# Mutating a minibinder against a bacterial DNA-binding protein

The target is a bacterial DNA-binding protein.

Target sequence: MSGTHHQAGDDPRMTMESSMSDHDAEAIAASLPVRDGDEPWTADEVREIIDALESDVHRMGTALAKAENDLADLMKQGNDGAGMDTIDVGSSQFERDQEISVTRNARAVYDQSKLALQLLDEGTWGTCESCGKAVGKARLQAFPRATMCVKCKQREERR

Starting binder: SEEARLEALFLEAFHEMFPGGAGELEPEFRRLLEEFRRAGPRSEEEVYAFFRRQRETIRRLEERYLNQ

Predicted complex (target, then binder):
């Protein structure tokens, strides 16, 4: 008899929502911790979180691929073999330094967003990794990548 | 003191947004900080709500950082 178990997320494969196939927003919302004074998470709020994280992964992944190609081109042809004078050499180093910095930021955001999606899948997203208390909805809705509550994050600052 | 605490929270949140080091002195950051002070958030929740409302500005800052 066709039960409802395939609708309730018993089978994570084929649901009615292709954009939600890897994550069950309703089940996740029901399991997420909240701080005193916060309302429970809704499925719509969780969908927004997942959408934001997936958007970041896509945008940062695209930027990383482009930045890595641009950096490889700079190191292979334009700057090493161009016969640049002293002023042009200095500008080329500055461009390479900027590109490396941009790549580091994109990598960090990419990795943090992938981790957040993994934590959502595992059921530990929203719990502070340091103290085990709820991170807080307002903080997470602004920074879905956050893994620490603000109190623990500030304690790491050493002042 | 509550104002100072919430501004410190704003600065920390901004640095979390740019973990690779975007620099606090970028013109868009200064503009964002001015808007924050004008809005005058009174709670942690309002600080984070401010960042959500400024999503378009923050995305443009991010795009400039990524593309250059």
């Amino acid at each position: 008899m066709s039960g409802t178990h395939h609708q309730a997320g018993d089978d994570p494969r084929m649901t009615m929502e292709s954009s939600m196939s890897d994550h069950d927003a309703e089940a996740i919302a029901a399991s997420l911790p909240v701080r005193d004074g916060d309302e429970p998470w809704t499925a719509d709020e969780v969908r927004e979180i997942i959408d934001a994280l997936e958007s970041d992964v896509h945008r940062m992944g695209t930027a990383l691929a482009k930045a890595e190609n641009d950096l490889a081109d700079l190191m292979k042809q334009g700057n090493d073999g161009a016969g640049m004078d002293t002023i042009d050499v200095g500008s080329s180093q500055f461009e390479r330094d900027q590109e490396i910095s941009v790549t580091r930021n994109a990598r960090a955001v990419y990795d943090q967003s992938k981790l957040a999606l993994q934590l959502l899948d595992e059921g530990t997203w929203g719990t502070c990794e340091s103290c085990g208390k709820a991170v807080g909805k307002a903080r997470l809705q602004a920074f879905p990548r956050a893994t620490m509550c603000v109190k623990c994050k500030q304690r790491e600052e050493r002042r | 003191s509550e104002e100072a605490r919430l501004e410190a929270l704003f600065l920390e949140a901004f640095h979390e947004m740019f973990p690779g080091g975007a620099g606090e002195l970028e013109p868009e950051f200064r503009r964002l900080l001015e808007e924050f002070r004008r809005a005058g958030p009174r709670s942690e929740e309002e600080v984070y709500a401010f960042f959500r409302r400024q999503r378009e500005t923050i995305r443009r800052l991010e795009e400039r950082y990524l593309n250059q």

All structures and binding changes here are computational predictions, not measurements.

## Helix 1 and the adjoining loop

Q: What is the expected binding outcome of Gly20Ala in the binder?

A: Probably diminished binding, so the starting design remains the current lead. Alanine keeps this loop position's backbone hydrogen bond to target Asn105 and adds packing against Arg104 and Asn105. Those contacts don't explain the loss; perhaps the loop needs glycine's flexibility.

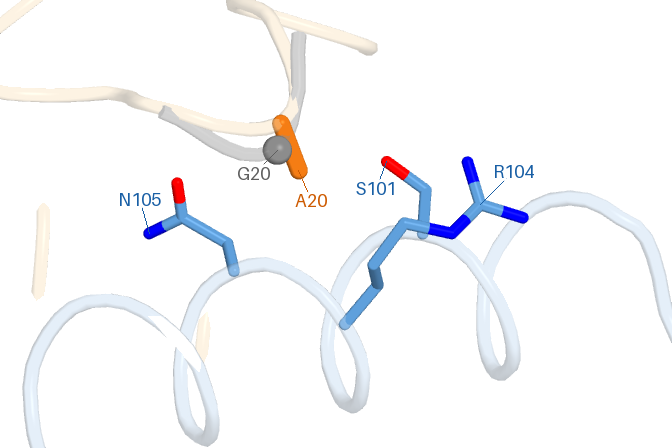
Gly20Ala near target Arg104 and Asn105, with the old side chain gray, the new one orange and target residues blue. Dashes in these pictures mark polar contacts in a single prediction; only those that persist from model to model count as bonds in the text.

Q: After the Met17Ala mutation, does predicted binding go down?

A: No, it goes up, and this mutant becomes the current lead. The helix 1 residue loses a backbone hydrogen bond to target Arg145 but still rests against Phe143. Binder Glu16 now reaches that ring too, possibly because alanine leaves room, and binder Glu63 gains a salt bridge to target Arg59.

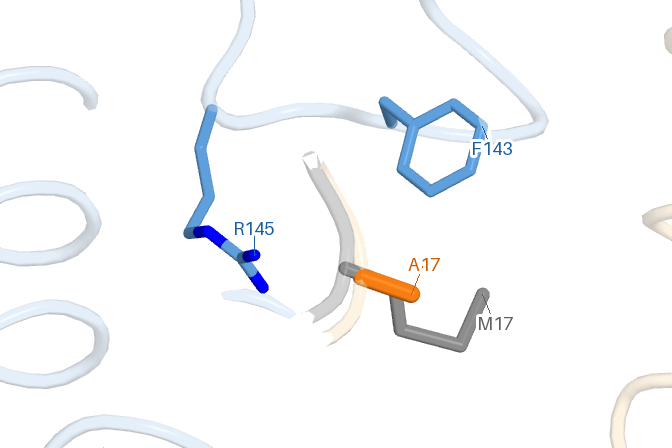
Met17Ala beside target Phe143 and Arg145.

## Helices 2 and 3

Q: In predicted binding, is Arg55Ala with Arg59Gly an improvement or a regression?

A: A large regression. Binder Arg55 gives up its hydrogen bond to the backbone of target Gln141. Removing binder Arg59 relieves a like-charge pairing with the target's own Arg59, but glycine may destabilize helix 3. Either mutation could be responsible.

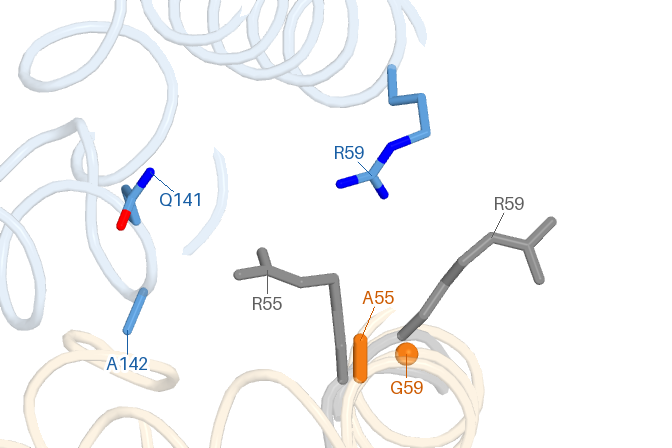
Arg55Ala and Arg59Gly with target Arg59, Gln141 and Ala142.

Q: Does Tyr48Phe reduce the binder's modelled affinity?

A: No, it leaves it about as it is, and tyrosine stays. Both rings lie against target Ala138, Arg139, Ala142, Phe143 and Val150. The mutant lacks the hydrogen bond to Arg139, which suggests that the hydroxyl contributes little.

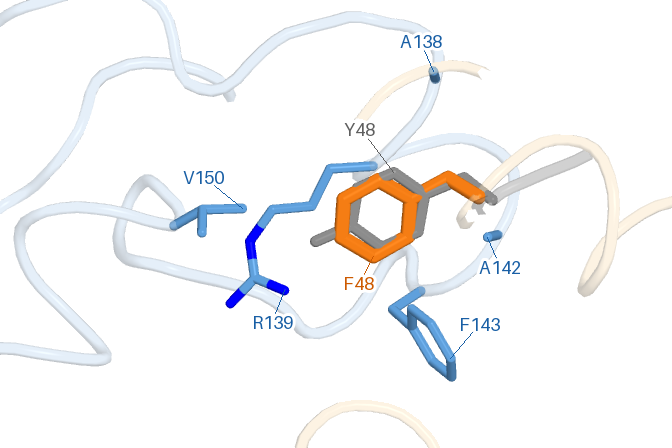
Tyr48Phe among target Ala138, Arg139, Ala142, Phe143 and Val150.

Q: Is the mutant combining Glu24Leu and Tyr65Leu likely to gain or lose affinity?

A: Likely to gain, and both mutations join the current lead. Binder Glu24, on helix 2, only grazes target Gln98 and Ser101, and its replacement makes no lasting contact here. On helix 3, Tyr65 brushes target Ser101, Val102 and Asn105, while leucine brushes only Val102. Such faint contacts don't explain the gain, and neither mutation can be credited alone.

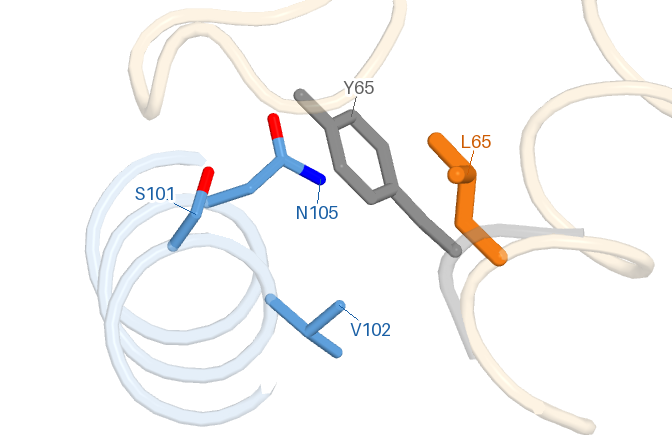
Tyr65Leu near target Ser101, Val102 and Asn105.

Q: Does the Tyr48Arg mutant gain or lose predicted affinity?

A: It loses a great deal. The binder can no longer be placed reliably, so its new contacts are unknown. Plausibly, a flexible, positive side chain cannot replace a ring on a largely nonpolar patch beside target Arg139.

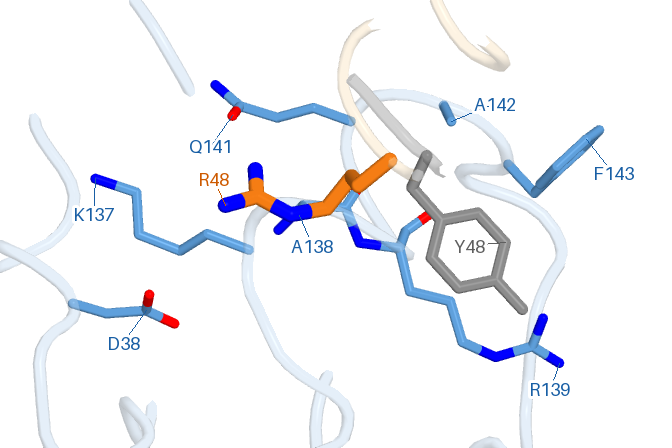
Tyr48Arg laid onto the earlier design's pose, near target Ala138, Arg139 and Phe143.

Q: What should we expect for binding from Glu62Asn?

A: Probably an improvement, making this the current lead. Glutamate forms a salt bridge with target Arg59 but also sits near the negative Asp56. Asparagine instead hydrogen-bonds to target Asn105, as does the backbone of binder Gly21, while binder Glu63 takes up the bridge to target Arg59. The gain may come from shedding repulsion while adding hydrogen bonds.

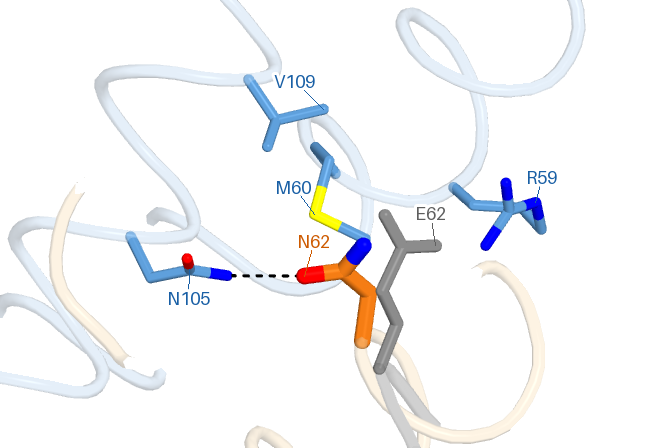
Glu62Asn with target Arg59, Met60, Asn105 and Val109.

## Around target Phe143, Gln154 and Asn105

Q: Does computed binding fall after Glu16Asn?

A: Yes, steeply. Asparagine keeps the contact with target Phe143 and the backbone hydrogen bond to Arg145, but loses the salt bridge to Arg139 and the packing against Lys153. Binder Glu12 picks up both partners while letting go of target Gln154, apparently a poor substitute.

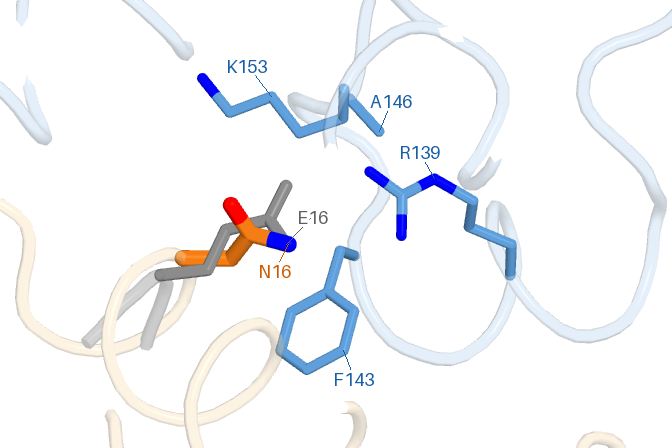
Glu16Asn with target Arg139, Phe143 and Lys153.

Q: Is Ala13Val a predicted step forward or back from the current lead?

A: A long step back. Alanine nestles against target Phe143, whereas valine holds no stable contact, and binder Ala17 loses the ring as well. The space seems too tight for a larger side chain.

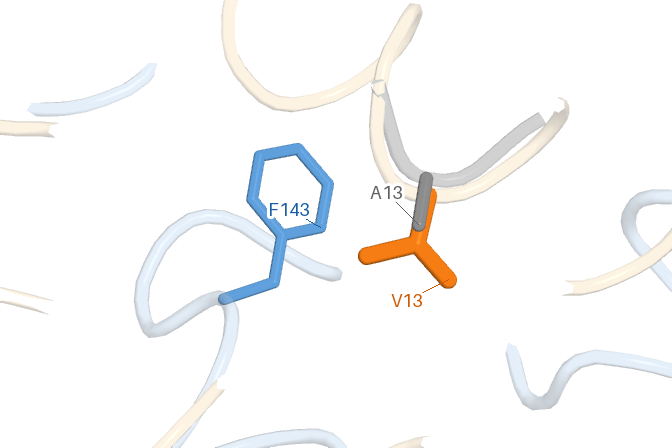
Ala13Val beside target Phe143.

Q: Does Glu12His lower the expected affinity?

A: No, it stays about level, and the mutation is not kept. Histidine replaces a like-charge approach to target Glu157 with a hydrogen bond and leans on Lys153 and Gln154, but gives up glutamate's hydrogen bond to Gln154. These changes may cancel.

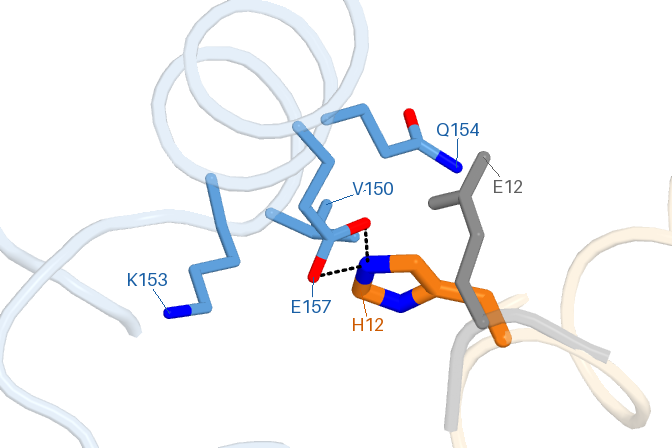
Glu12His with target Lys153, Gln154 and Glu157.

Q: Would you expect Phe18Val to gain or lose affinity?

A: It is likely to lose affinity. This loop phenylalanine only skims target Asn105, and valine has no consistent contact. However, binder Gly21 loses its hydrogen bond to Asn105 and binder Pro19 slips off target Ala108, so the ring may help shape the loop.

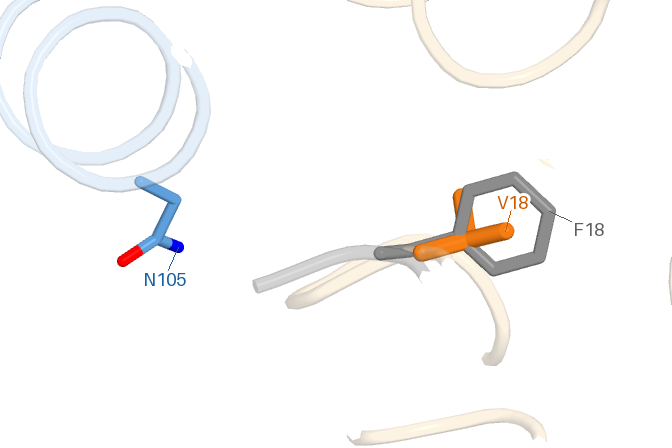
Phe18Val near target Asn105.

## Along helix 3

Q: Which way does modelled affinity move with Arg59Glu in the binder?

A: Neither way to speak of, so the current lead stands. The binder's arginine lies against target Arg59, positive beside positive. Glutamate ends up near target Asp56, apparently exchanging one repulsion for another.

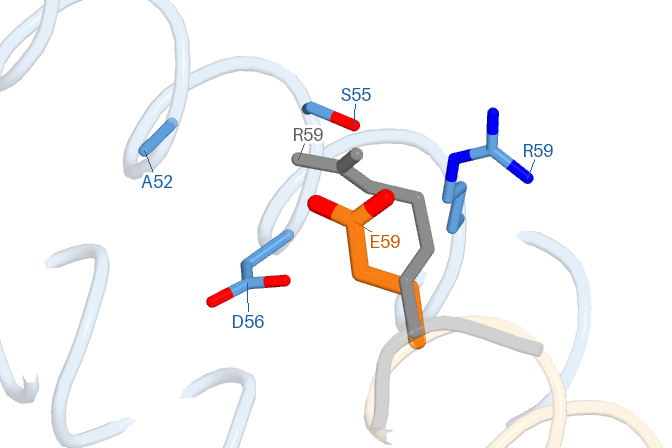
Binder Arg59Glu with target Ser55, Asp56 and Arg59.

Q: What is the expected effect of Tyr48Glu on binding?

A: Probably greatly diminished binding. As with arginine, no trustworthy bound arrangement emerges. Both charges fare badly while phenylalanine is tolerated, which points to aromatic packing around target Ala142 and Phe143 as this position's job.

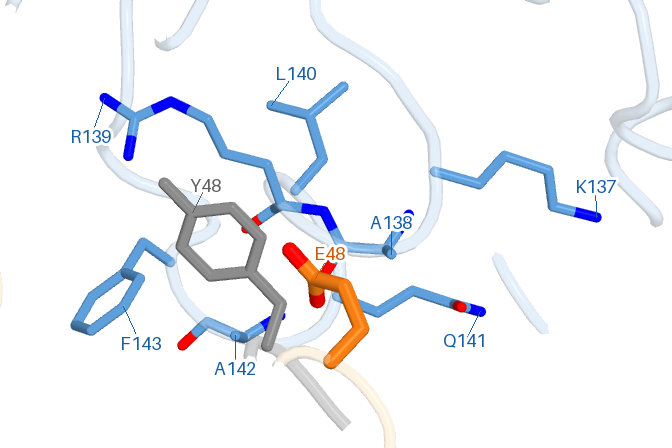
Tyr48Glu laid onto the earlier design's pose, near target Arg139, Ala142 and Phe143.

Q: With Glu63Tyr, does predicted binding decline?

A: Yes, it declines. Tyrosine lies against target Arg59 and Met60 but cannot form glutamate's salt bridge to that arginine. The charge pair seems worth more than the added packing.

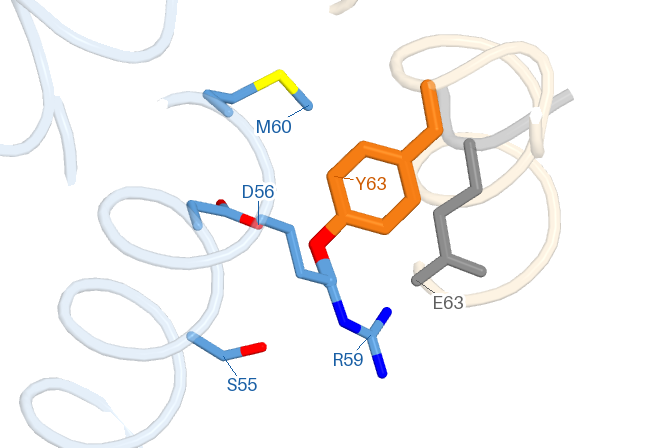
Glu63Tyr with target Asp56, Arg59 and Met60.

## The loop and the helices flanking target Phe143

Q: Is Glu16Asp with Pro19Leu an improvement or a regression in computed binding?

A: A severe regression, and the binder shifts on the target. Aspartate keeps the charge but loses target Arg139 and Lys153, probably for lack of reach. Leucine trades proline's contacts with target Ala108 and Val109 for Met60, Asn105 and Ala106. The resemblance to Glu16Asn casts suspicion on position 16, though this pair cannot settle it.

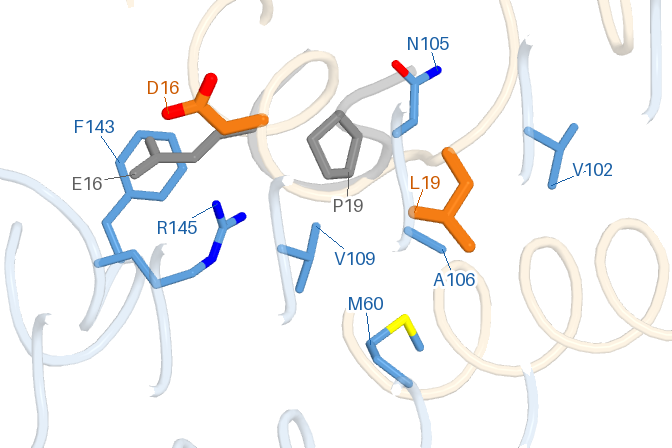
Glu16Asp and Pro19Leu, with the old binder laid onto the new pose, near target Met60, Asn105, Phe143 and Arg145.

Q: Do Pro19Gln and Arg59Asp together reduce predicted affinity?

A: Yes, sharply. Glutamine only grazes target Val109 where proline fits snugly, and aspartate hardly meets target Arg59. Backbone hydrogen bonds also vanish between binder Glu16 and target Arg145, and between binder Gly21 and target Asn105. The interface may be loosening, but the two mutations' effects can't be separated.

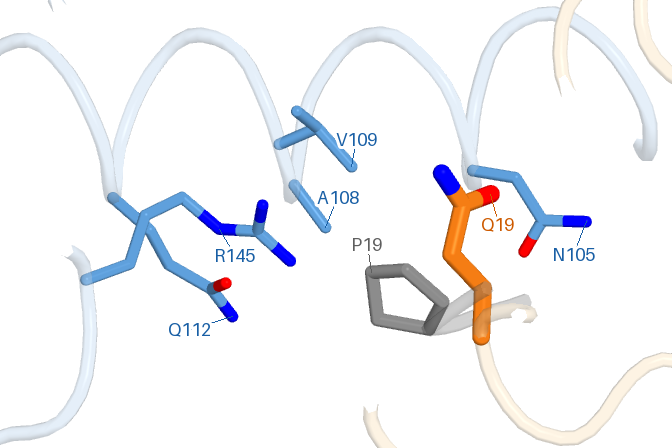
Pro19Gln with target Asn105, Ala108 and Val109.

Q: Is Ala13Met likely to strengthen or weaken binding?

A: Likely to weaken it greatly. Despite its size, methionine makes only glancing contact with target Arg139, Ala142 and Phe143, while alanine sits firmly against that ring. Branched and unbranched replacements both do poorly, supporting the idea that this position must stay small.

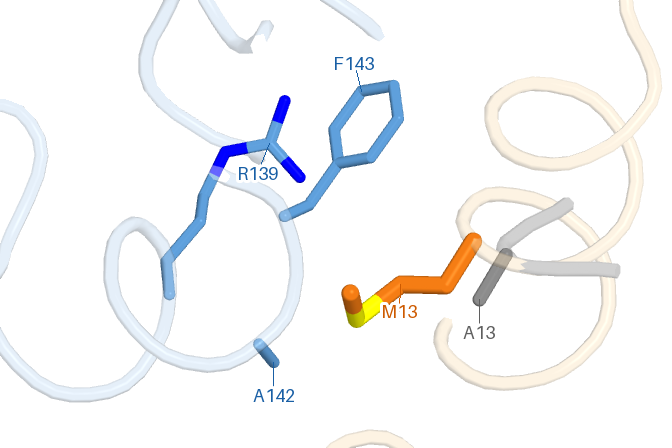
Ala13Met with target Arg139, Ala142 and Phe143.

Q: Does pairing Pro19Leu with Arg52Asp gain or lose computed affinity?

A: Neither; it is roughly unchanged, and the pair is set aside. Leucine settles against target Met60, Val102, Asn105 and Ala106. Aspartate still touches target Gln141 and Ala142, but lacks arginine's salt bridge to target Glu48 and hydrogen bond to Gln141. The mutations could be neutral or offsetting. Since leucine is tolerated here, Glu16Asp looks the likelier cause of the loss when those two are paired.

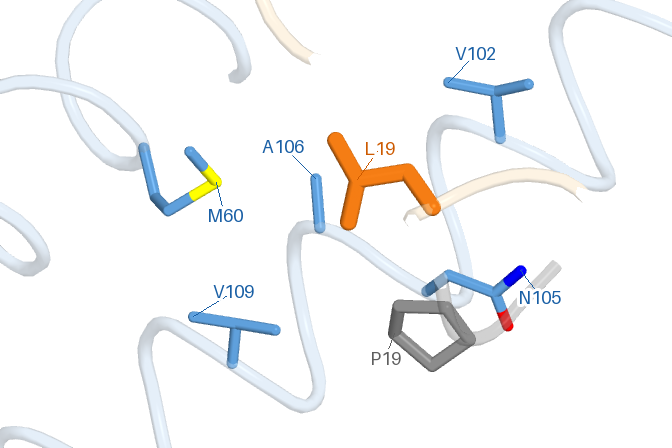
Pro19Leu, with the old binder laid onto the new pose, near target Met60, Val102, Asn105 and Ala106.

Q: What binding outcome is expected from Glu45Asn?

A: Probably little change, so glutamate stays. Both side chains rest on target Ala138, suggesting that this helix 3 contact needs no charge. Binder Glu44 loses its salt bridge to target Arg35 at no evident cost.

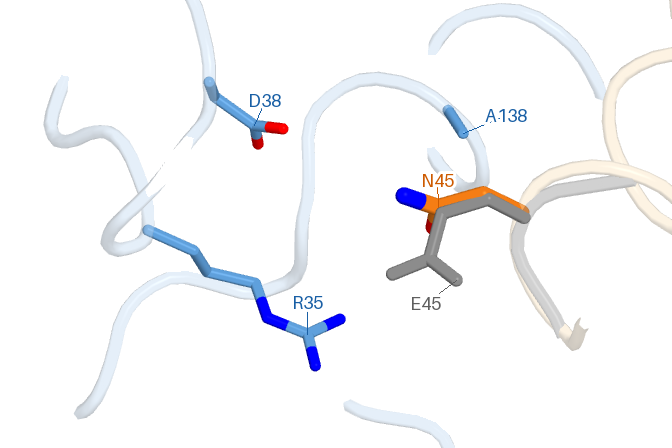
Glu45Asn with target Arg35, Asp38 and Ala138.

## The whole interface

The best design carries Met17Ala, Glu24Leu, Glu62Asn and Tyr65Leu. It is predicted to bind far better than the start, with a confidently modelled interface.

Final sequence: SEEARLEALFLEAFHEAFPGGAGLLEPEFRRLLEEFRRAGPRSEEEVYAFFRRQRETIRRLNERLLNQ

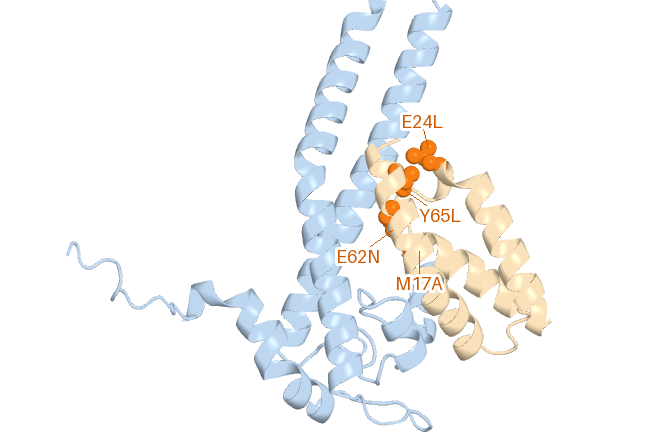
The final complex, with the target pale blue, the binder pale orange and side chains that differ from the start as orange spheres.

The predictions favor a binder that fits closely around target Phe143 and Arg139. That means an aromatic ring at binder position 48, small alanines at 13 and 17, and a glutamate at 16 long enough to reach the arginine.

Near target Asn105, they favor a binder loop that keeps Phe18 and Gly20, with a neutral hydrogen-bonding asparagine at 62 and a glutamate at 63 to pair with target Arg59. Leucines at binder positions 24 and 65 are favored as a pair. Positions 12, 45 and 59 each tolerate the one substitution tried there alone.

The changes to avoid, by these predictions, are charge at binder position 48, bulk at 13 and a shorter side chain at 16, along with the combinations Arg55Ala with Arg59Gly and Pro19Gln with Arg59Asp.